Substitutions in an antibody Fv against vaccinia virus protein K3

The target was protein K3 from vaccinia virus: MLAFCYSLPNAGDVIKGRVYEKDYALYIYLFDYPHSEAILAESVKMHMDRYVEYRDKLVGKTVKVKVIRVDYTKGYIDVNYKRMCRHQ

The starting Fv, with its heavy (HC) and light (LC) chains each numbered sequentially, was: VH: EVQLVQSGAEVKKPGASVKVSCKASGYIFTDYIIHWVRQAPGQGLEWIGGIDPALGKTYYRRKFQGRVTMTADTSTSTVYMELSSLRSEDTAVYYCARALNMIVDDEDDDDYWGQGTLVTVSS VL: DVQVTQSPSSLSASVGDRVTITCRSSQSLKFLKDLNLLSWYLHKPGKAPQLLIYDASIRASGVPDRFSGSGSGTDFTLTISSLQPEDFATYYCLQDLVAPYTFGQGTKVEIK

Modelled complex:
Amino acid sequence: MLAFCYSLPNAGDVIKGRVYEKDYALYIYLFDYPHSEAILAESVKMHMDRYVEYRDKLVGKTVKVKVIRVDYTKGYIDVNYKRMCRHQ
Amino acid sequence: EVQLVQSGAEVKKPGASVKVSCKASGYIFTDYIIHWVRQAPGQGLEWIGGIDPALGKTYYRRKFQGRVTMTADTSTSTVYMELSSLRSEDTAVYYCARALNMIVDDEDDDDYWGQGTLVTVSS
Amino acid sequence: DVQVTQSPSSLSASVGDRVTITCRSSQSLKFLKDLNLLSWYLHKPGKAPQLLIYDASIRASGVPDRFSGSGSGTDFTLTISSLQPEDFATYYCLQDLVAPYTFGQGTKVEIK
Repeated sequence: MLAFCYSLPNAGDVIKGRVYEKDYALYIYLFDYPHSEAILAESVKMHMDRYVEYRDKLVGKTVKVKVIRVDYTKGYIDVNYKRMCRHQ
Repeated sequence: EVQLVQSGAEVKKPGASVKVSCKASGYIFTDYIIHWVRQAPGQGLEWIGGIDPALGKTYYRRKFQGRVTMTADTSTSTVYMELSSLRSEDTAVYYCARALNMIVDDEDDDDYWGQGTLVTVSS
Repeated sequence: DVQVTQSPSSLSASVGDRVTITCRSSQSLKFLKDLNLLSWYLHKPGKAPQLLIYDASIRASGVPDRFSGSGSGTDFTLTISSLQPEDFATYYCLQDLVAPYTFGQGTKVEIK
């Protein structure tokens, strides 16, 4: 079985992407890793009321995320939202 | 330098459609959503919707759902907004914008707007 | 939908005046604890809207320091400390926290 043939981030990396919804979970289109599939891990298993509020605020936003886990065979990535840092 | 250049003014009859283009340059086209905002005479600004050019996903204000179609052509870095079944109240200046939803505080968080396209719908 | 309502709808002022415009949101505009997704725009006929303030209080690039924004949650203020001839325009607040994104009805600032 071949490894995932595109570059992938490493666990611990903080990277930028755009939030979108697929199948009642939030994913990140990672600008530097467009062939990967990144899921916003905290959006999985949320209570539906909280999920809807969270989704409605995040979808379409550009955010920074921290890479938690990488599947180097399939290109699946778990990320968490990283608090935005404003300029000093 | 980031630029958004829109197609020219249009005059249409009620019931027709209009397709406005917005050509982007000076940045990575697929990194940003392009939004459409209009202003009818004597009215305020109104968000119509937006398109994510990387994913092809569209977001439409409910009142335009079914009449608006937004598309992106990544090979020409151009976004299109088509509004069908035109009514006199659709007369407005239409803007494309790389703005809204931008909360990352780096060099790419500046606001950019097209010059506007006047669409006139009259009998 | 989130409504944002400006006050006043219009005002007359002289060059040098201090001008204050308020914007009230029907819901809190706080984003994940530390941001308020409320922006202020200047709009003149025949020109594209110009961003003045984002995140409630941060001046956009190239915007003079006479423009300042304040507020949090639901109540926000744009202040022009000393009005200049080029500041006669219509001002809009915008919430872009949740779709549909909504502008206030506008505040027209006119020459007295």

All structures and binding effects described here came from computation rather than measurement.

The first mutant combined LC L32Y and LC D55E. LC Leu32 had rested against target Tyr81, and LC Asp55 had formed a salt bridge with target Arg86. The mutant's affinity was estimated to be close to that of the starting design, which remained the current lead. LC Tyr32 kept the Tyr81 contact and hydrogen-bonded to target Tyr54, while LC Glu55 kept the salt bridge, so both probably filled their predecessors' roles.

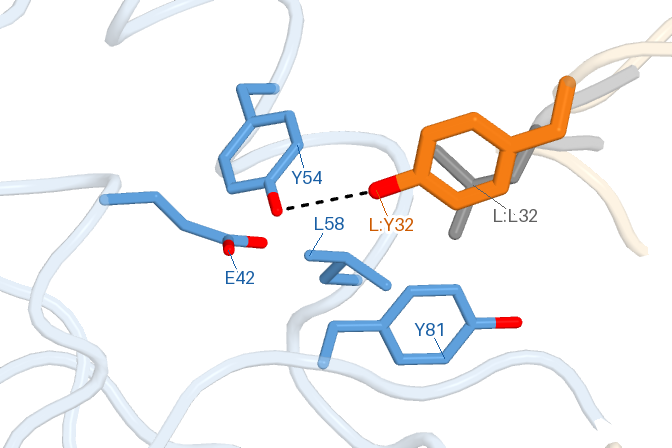
LC L32Y is shown with the old side chain in gray, the new one in orange, and target Glu42, Tyr54, Leu58 and Tyr81 in blue. The close-ups each come from a single predicted structure, whose polar contacts are dashed; the discussion ignores those that don't recur across predictions.

HC D52Y replaced an aspartate that lay against target Arg18 and formed a salt bridge with it. The prediction was a large reduction in binding, and the substitution was dropped. The mutant could not be placed reliably on the target, leaving its contacts unknown. Loss of the charge pair, the bulk of the ring, or both may have been responsible.

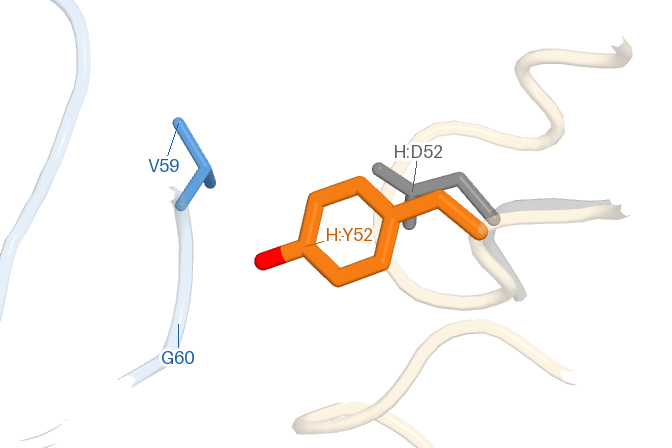
HC D52Y is shown near target Val59 and Gly60, with the old binder superimposed on the new pose.

HC N101Y was paired with LC F31W. HC Asn101 had touched target Gly60 and Lys61, and LC Phe31 had touched target Lys57, Leu58 and Lys61. Modelled binding was impaired, and neither substitution was kept. In a shifted pose, HC Tyr101 only grazed target Arg86 and His87, while LC Trp31 met target Tyr54, Lys57, Leu58 and Met84 and hydrogen-bonded to Tyr81. The larger side chains may have displaced the binder, but their effects could not be separated.

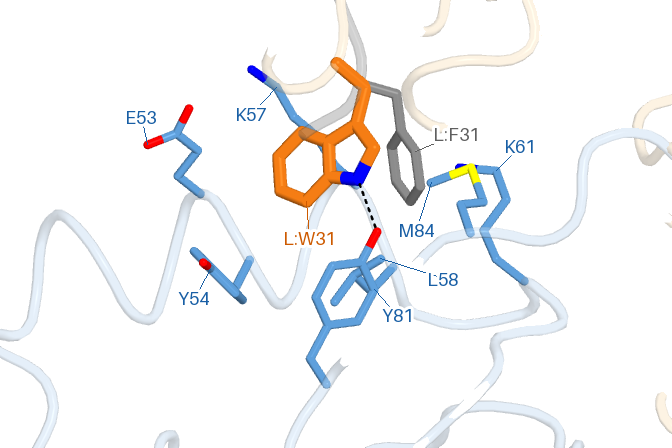
LC F31W is shown with target Glu53, Tyr54, Lys57, Leu58, Lys61, Tyr81 and Met84.

The next mutant carried HC D31E and LC L37Y. HC Asp31 had contacted target Phe31 and made a backbone hydrogen bond to target Arg18, and LC Leu37 had lain against target Lys61. Affinity was estimated to be slightly higher, and this mutant became the current lead. Both new residues kept these partners, but the pose moved, bringing LC Phe31 onto target Glu53 and Tyr54. The small gain may have reflected this resettling.

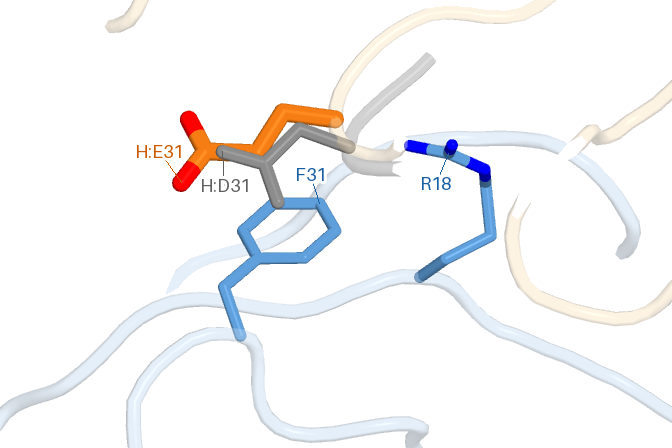
HC D31E is shown with target Arg18 and Phe31.

HC L100N and LC Y54E altered a leucine with no stable target contact and a framework tyrosine that leaned on target Arg86. The prediction was essentially no effect on binding, so the current lead stood. As the pose shifted, HC Asn100 reached Arg86, and LC Glu54 merely brushed target His87 and Gln88. One contact with the arginine may have compensated for the other.

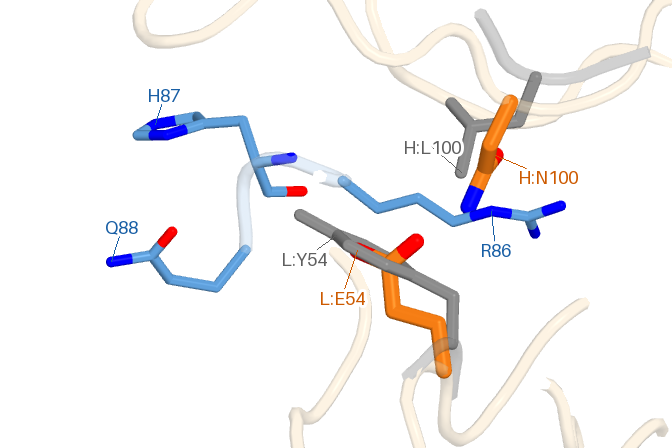
LC Y54E and HC L100N are shown with target Arg86, His87 and Gln88.

HC D52E lengthened the salt-bridge partner of target Arg18, and the accompanying HC V104D replaced a valine that only grazed target Arg86. Computed binding was impaired, and the pair was discarded. HC Glu52 retained the salt bridge in an altered pose, while HC Asp104 hydrogen-bonded to target Tyr81 and touched Met84. These contacts did not explain the loss, although a longer acid might fit less well, and partly burying a new charge can be costly.

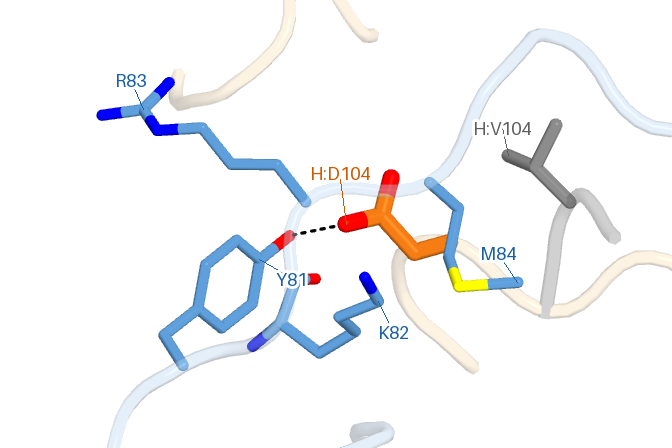
HC V104D is shown with target Tyr81, Lys82, Arg83 and Met84, with the old binder superimposed on the new pose.

HC E31F and HC I33H were made together. HC Glu31 had contacted target Arg18 and Phe31, and HC Ile33 had sat against target Arg18 and Gly60. Affinity was estimated to be far lower than that of the current lead, which was retained. HC Phe31 kept the glutamate's contacts, and HC His33 added hydrogen bonds to target Arg18 and Gln88, but the pose changed and HC Asp52 lost its packing against Arg18. A polar ring at HC position 33 may have disturbed the fit around the arginine, though it was never tested alone.

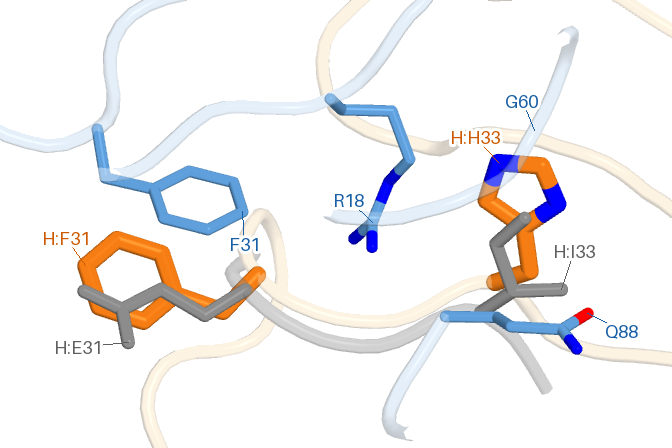
HC I33H and HC E31F are shown with target Arg18, Phe31, Gly60 and Gln88.

LC Y37L restored the original leucine in place of the tyrosine lying against target Lys61. Binding was predicted to be about the same, and the current lead kept its tyrosine. LC Leu37 scarcely reached Lys61, while HC Val104 gained contacts with target Thr62, Val63 and Lys64. The aromatic ring therefore appeared to contribute little by itself.

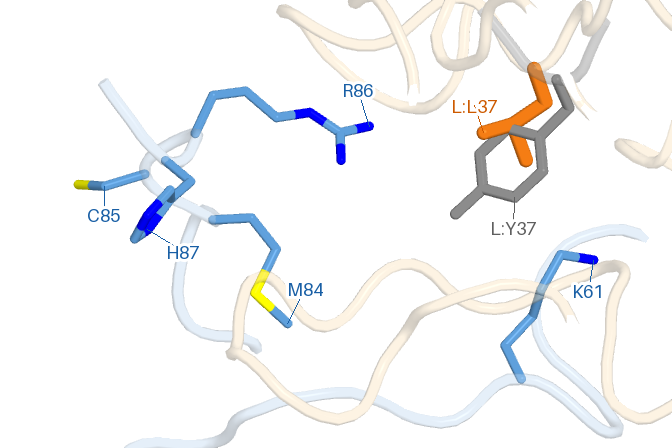
LC Y37L is shown with target Lys61, Met84, Cys85, Arg86 and His87.

HC V104P put proline in place of the valine that skimmed target Arg86. Modelled binding was preserved, and the current lead was unchanged. HC Pro104 made a main-chain hydrogen bond with target His87, and the binder moved, gaining some contacts and losing others. This loop position seemed not to depend on valine in particular.

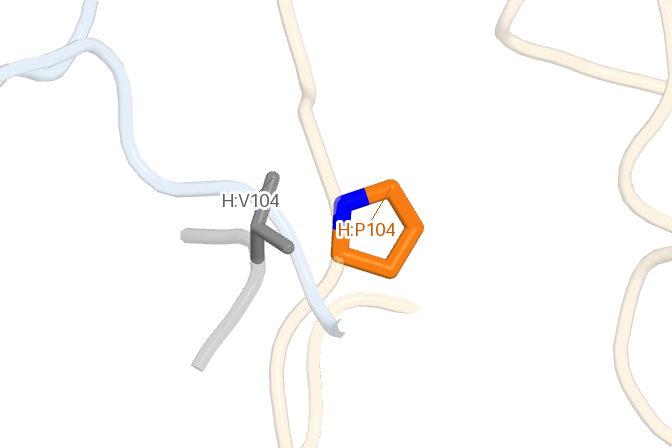
HC V104P is shown with the old binder superimposed on the new pose and no target residue near enough to draw.

HC K57I replaced a lysine in marginal contact with target Tyr20. The mutant's affinity was estimated to be higher, and it became the current lead. HC Ile57 packed against Tyr20; elsewhere, HC Ile103 reached target Thr62 and Val63, and LC Lys33 reached target Arg83. A branched hydrophobic side chain probably suited the aromatic ring better than a flexible, charged one.

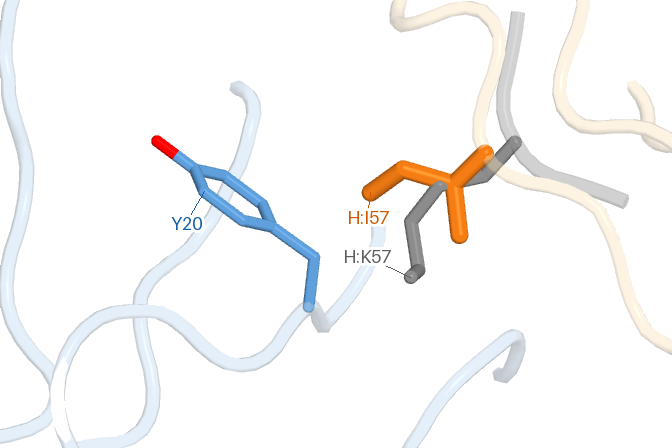
HC K57I is shown with target Tyr20.

HC I33L was combined with LC A99F. HC Ile33 had touched target Arg18 and Gly60, whereas LC Ala99 had no consistent partner. The prediction was a slight enhancement of binding, and both substitutions entered the current lead. HC Leu33 kept the isoleucine's contacts, and LC Phe99 reached target Val59. The added hydrophobic contact was a plausible cause, but neither substitution was examined separately.

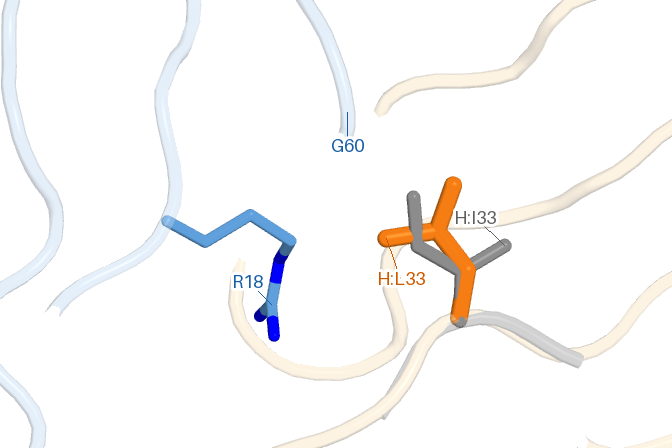
HC I33L is shown with target Arg18 and Gly60.

HC T30W and HC D105T changed a threonine with a backbone hydrogen bond to target Arg18 and an aspartate with no lasting target contact. Computed binding was impaired, and the mutant was set aside. HC Trp30 kept the hydrogen bond, and HC Thr105 met target Lys16 and Lys64. However, HC Ile57 lost target Tyr20 and LC Phe99 lost target Val59, which may have outweighed the contacts gained.

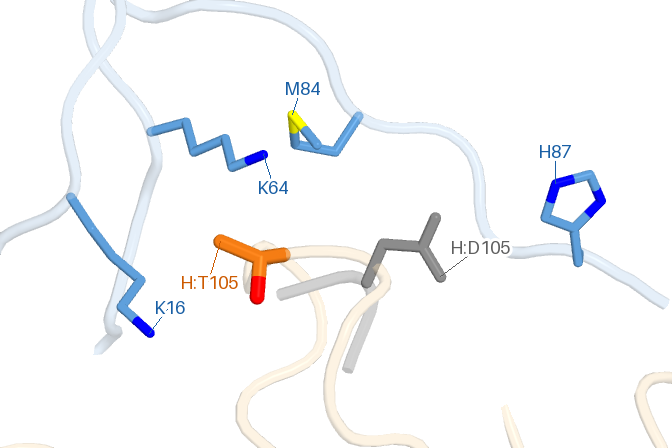
HC D105T is shown with target Lys16, Lys64, Met84 and His87.

HC T30L and HC E31I replaced residues whose backbones hydrogen-bonded to target Arg18. HC Glu31 had also touched target Phe31 and lain near the like charge of target Asp32. Affinity was estimated to be close to that of the current lead, which stayed in place. The backbone bonds persisted, and HC Ile31 still touched target Phe31. Removing the charge brought no evident benefit, and the tolerance probably arose because these positions acted largely through the main chain.

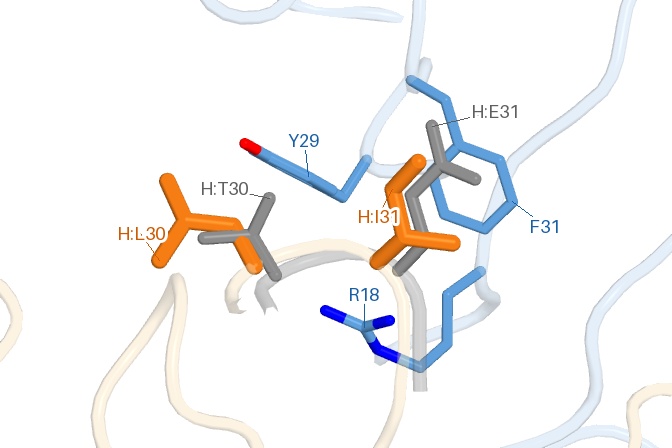
HC E31I and HC T30L are shown with target Arg18, Tyr29 and Phe31.

LC F31Y was paired with LC L32G. LC Phe31 had rested on target Tyr54, Lys57 and Leu58, and LC Leu32 on target Tyr81. The prediction was little change in binding, and the pair was not adopted. LC Gly32 had no stable contact, but LC Tyr31 touched target Lys57, Leu58, Tyr81 and Met84, perhaps covering for the missing leucine.

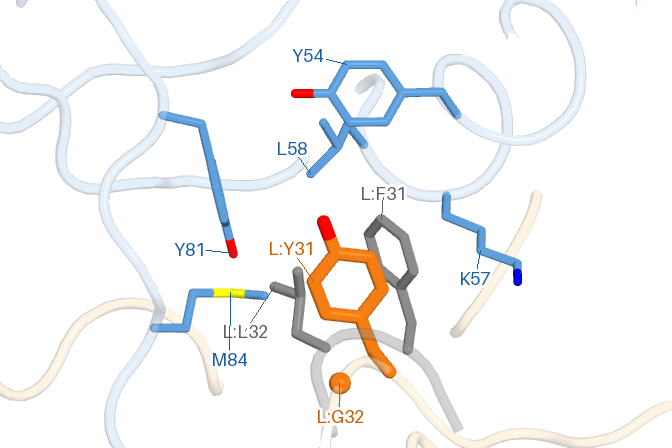
LC F31Y and LC L32G are shown with target Tyr54, Lys57, Leu58, Tyr81 and Met84.

The best design overall carried HC D31E, I33L and K57I with LC L37Y and A99F. Its interface was modelled with confidence, and it was predicted to bind far better than the starting design. Its sequence was: VH: EVQLVQSGAEVKKPGASVKVSCKASGYIFTEYLIHWVRQAPGQGLEWIGGIDPALGITYYRRKFQGRVTMTADTSTSTVYMELSSLRSEDTAVYYCARALNMIVDDEDDDDYWGQGTLVTVSS VL: DVQVTQSPSSLSASVGDRVTITCRSSQSLKFLKDLNYLSWYLHKPGKAPQLLIYDASIRASGVPDRFSGSGSGTDFTLTISSLQPEDFATYYCLQDLVFPYTFGQGTKVEIK

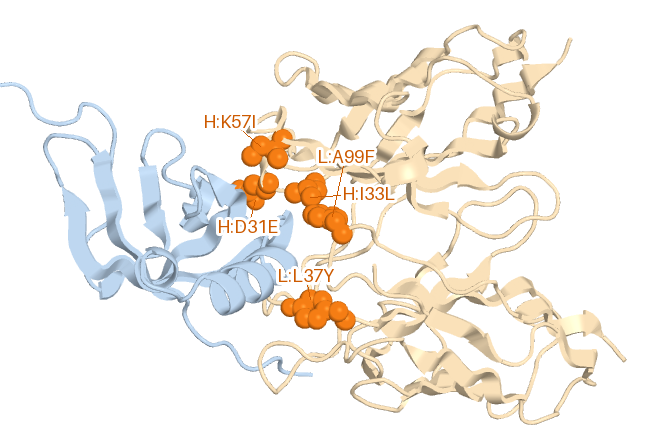
The final complex is shown with the target in pale blue, the binder in pale orange, and side chains that differ from the start as orange spheres.

Taken together, the predictions favored a binder that surrounded target Arg18 with a short acid, HC Asp52, an aliphatic residue at HC position 33, and the backbone of HC positions 30 and 31. They also favored hydrophobic side chains against target Tyr20 and Tyr29, supplied by HC Ala54, Leu55 and Ile57, with Ile57 the only gain traced to a single substitution. In the preferred light chain, an aromatic residue at LC position 31 covered target Lys57 and Leu58, LC Phe99 met target Val59, and an acid at LC position 55 paired with target Arg86. LC positions 32 and 37 appeared more permissive.

The predictions argued most directly against tyrosine at HC position 52. They also disfavored, as pairs, HC Phe31 with HC His33, HC Tyr101 with LC Trp31, HC Glu52 with HC Asp104, and HC Trp30 with HC Thr105. Each of those pairs made new contacts yet lowered predicted binding, which suggested that preserving the fit around target Arg18 and the hydrophobic patches mattered more than adding contacts elsewhere.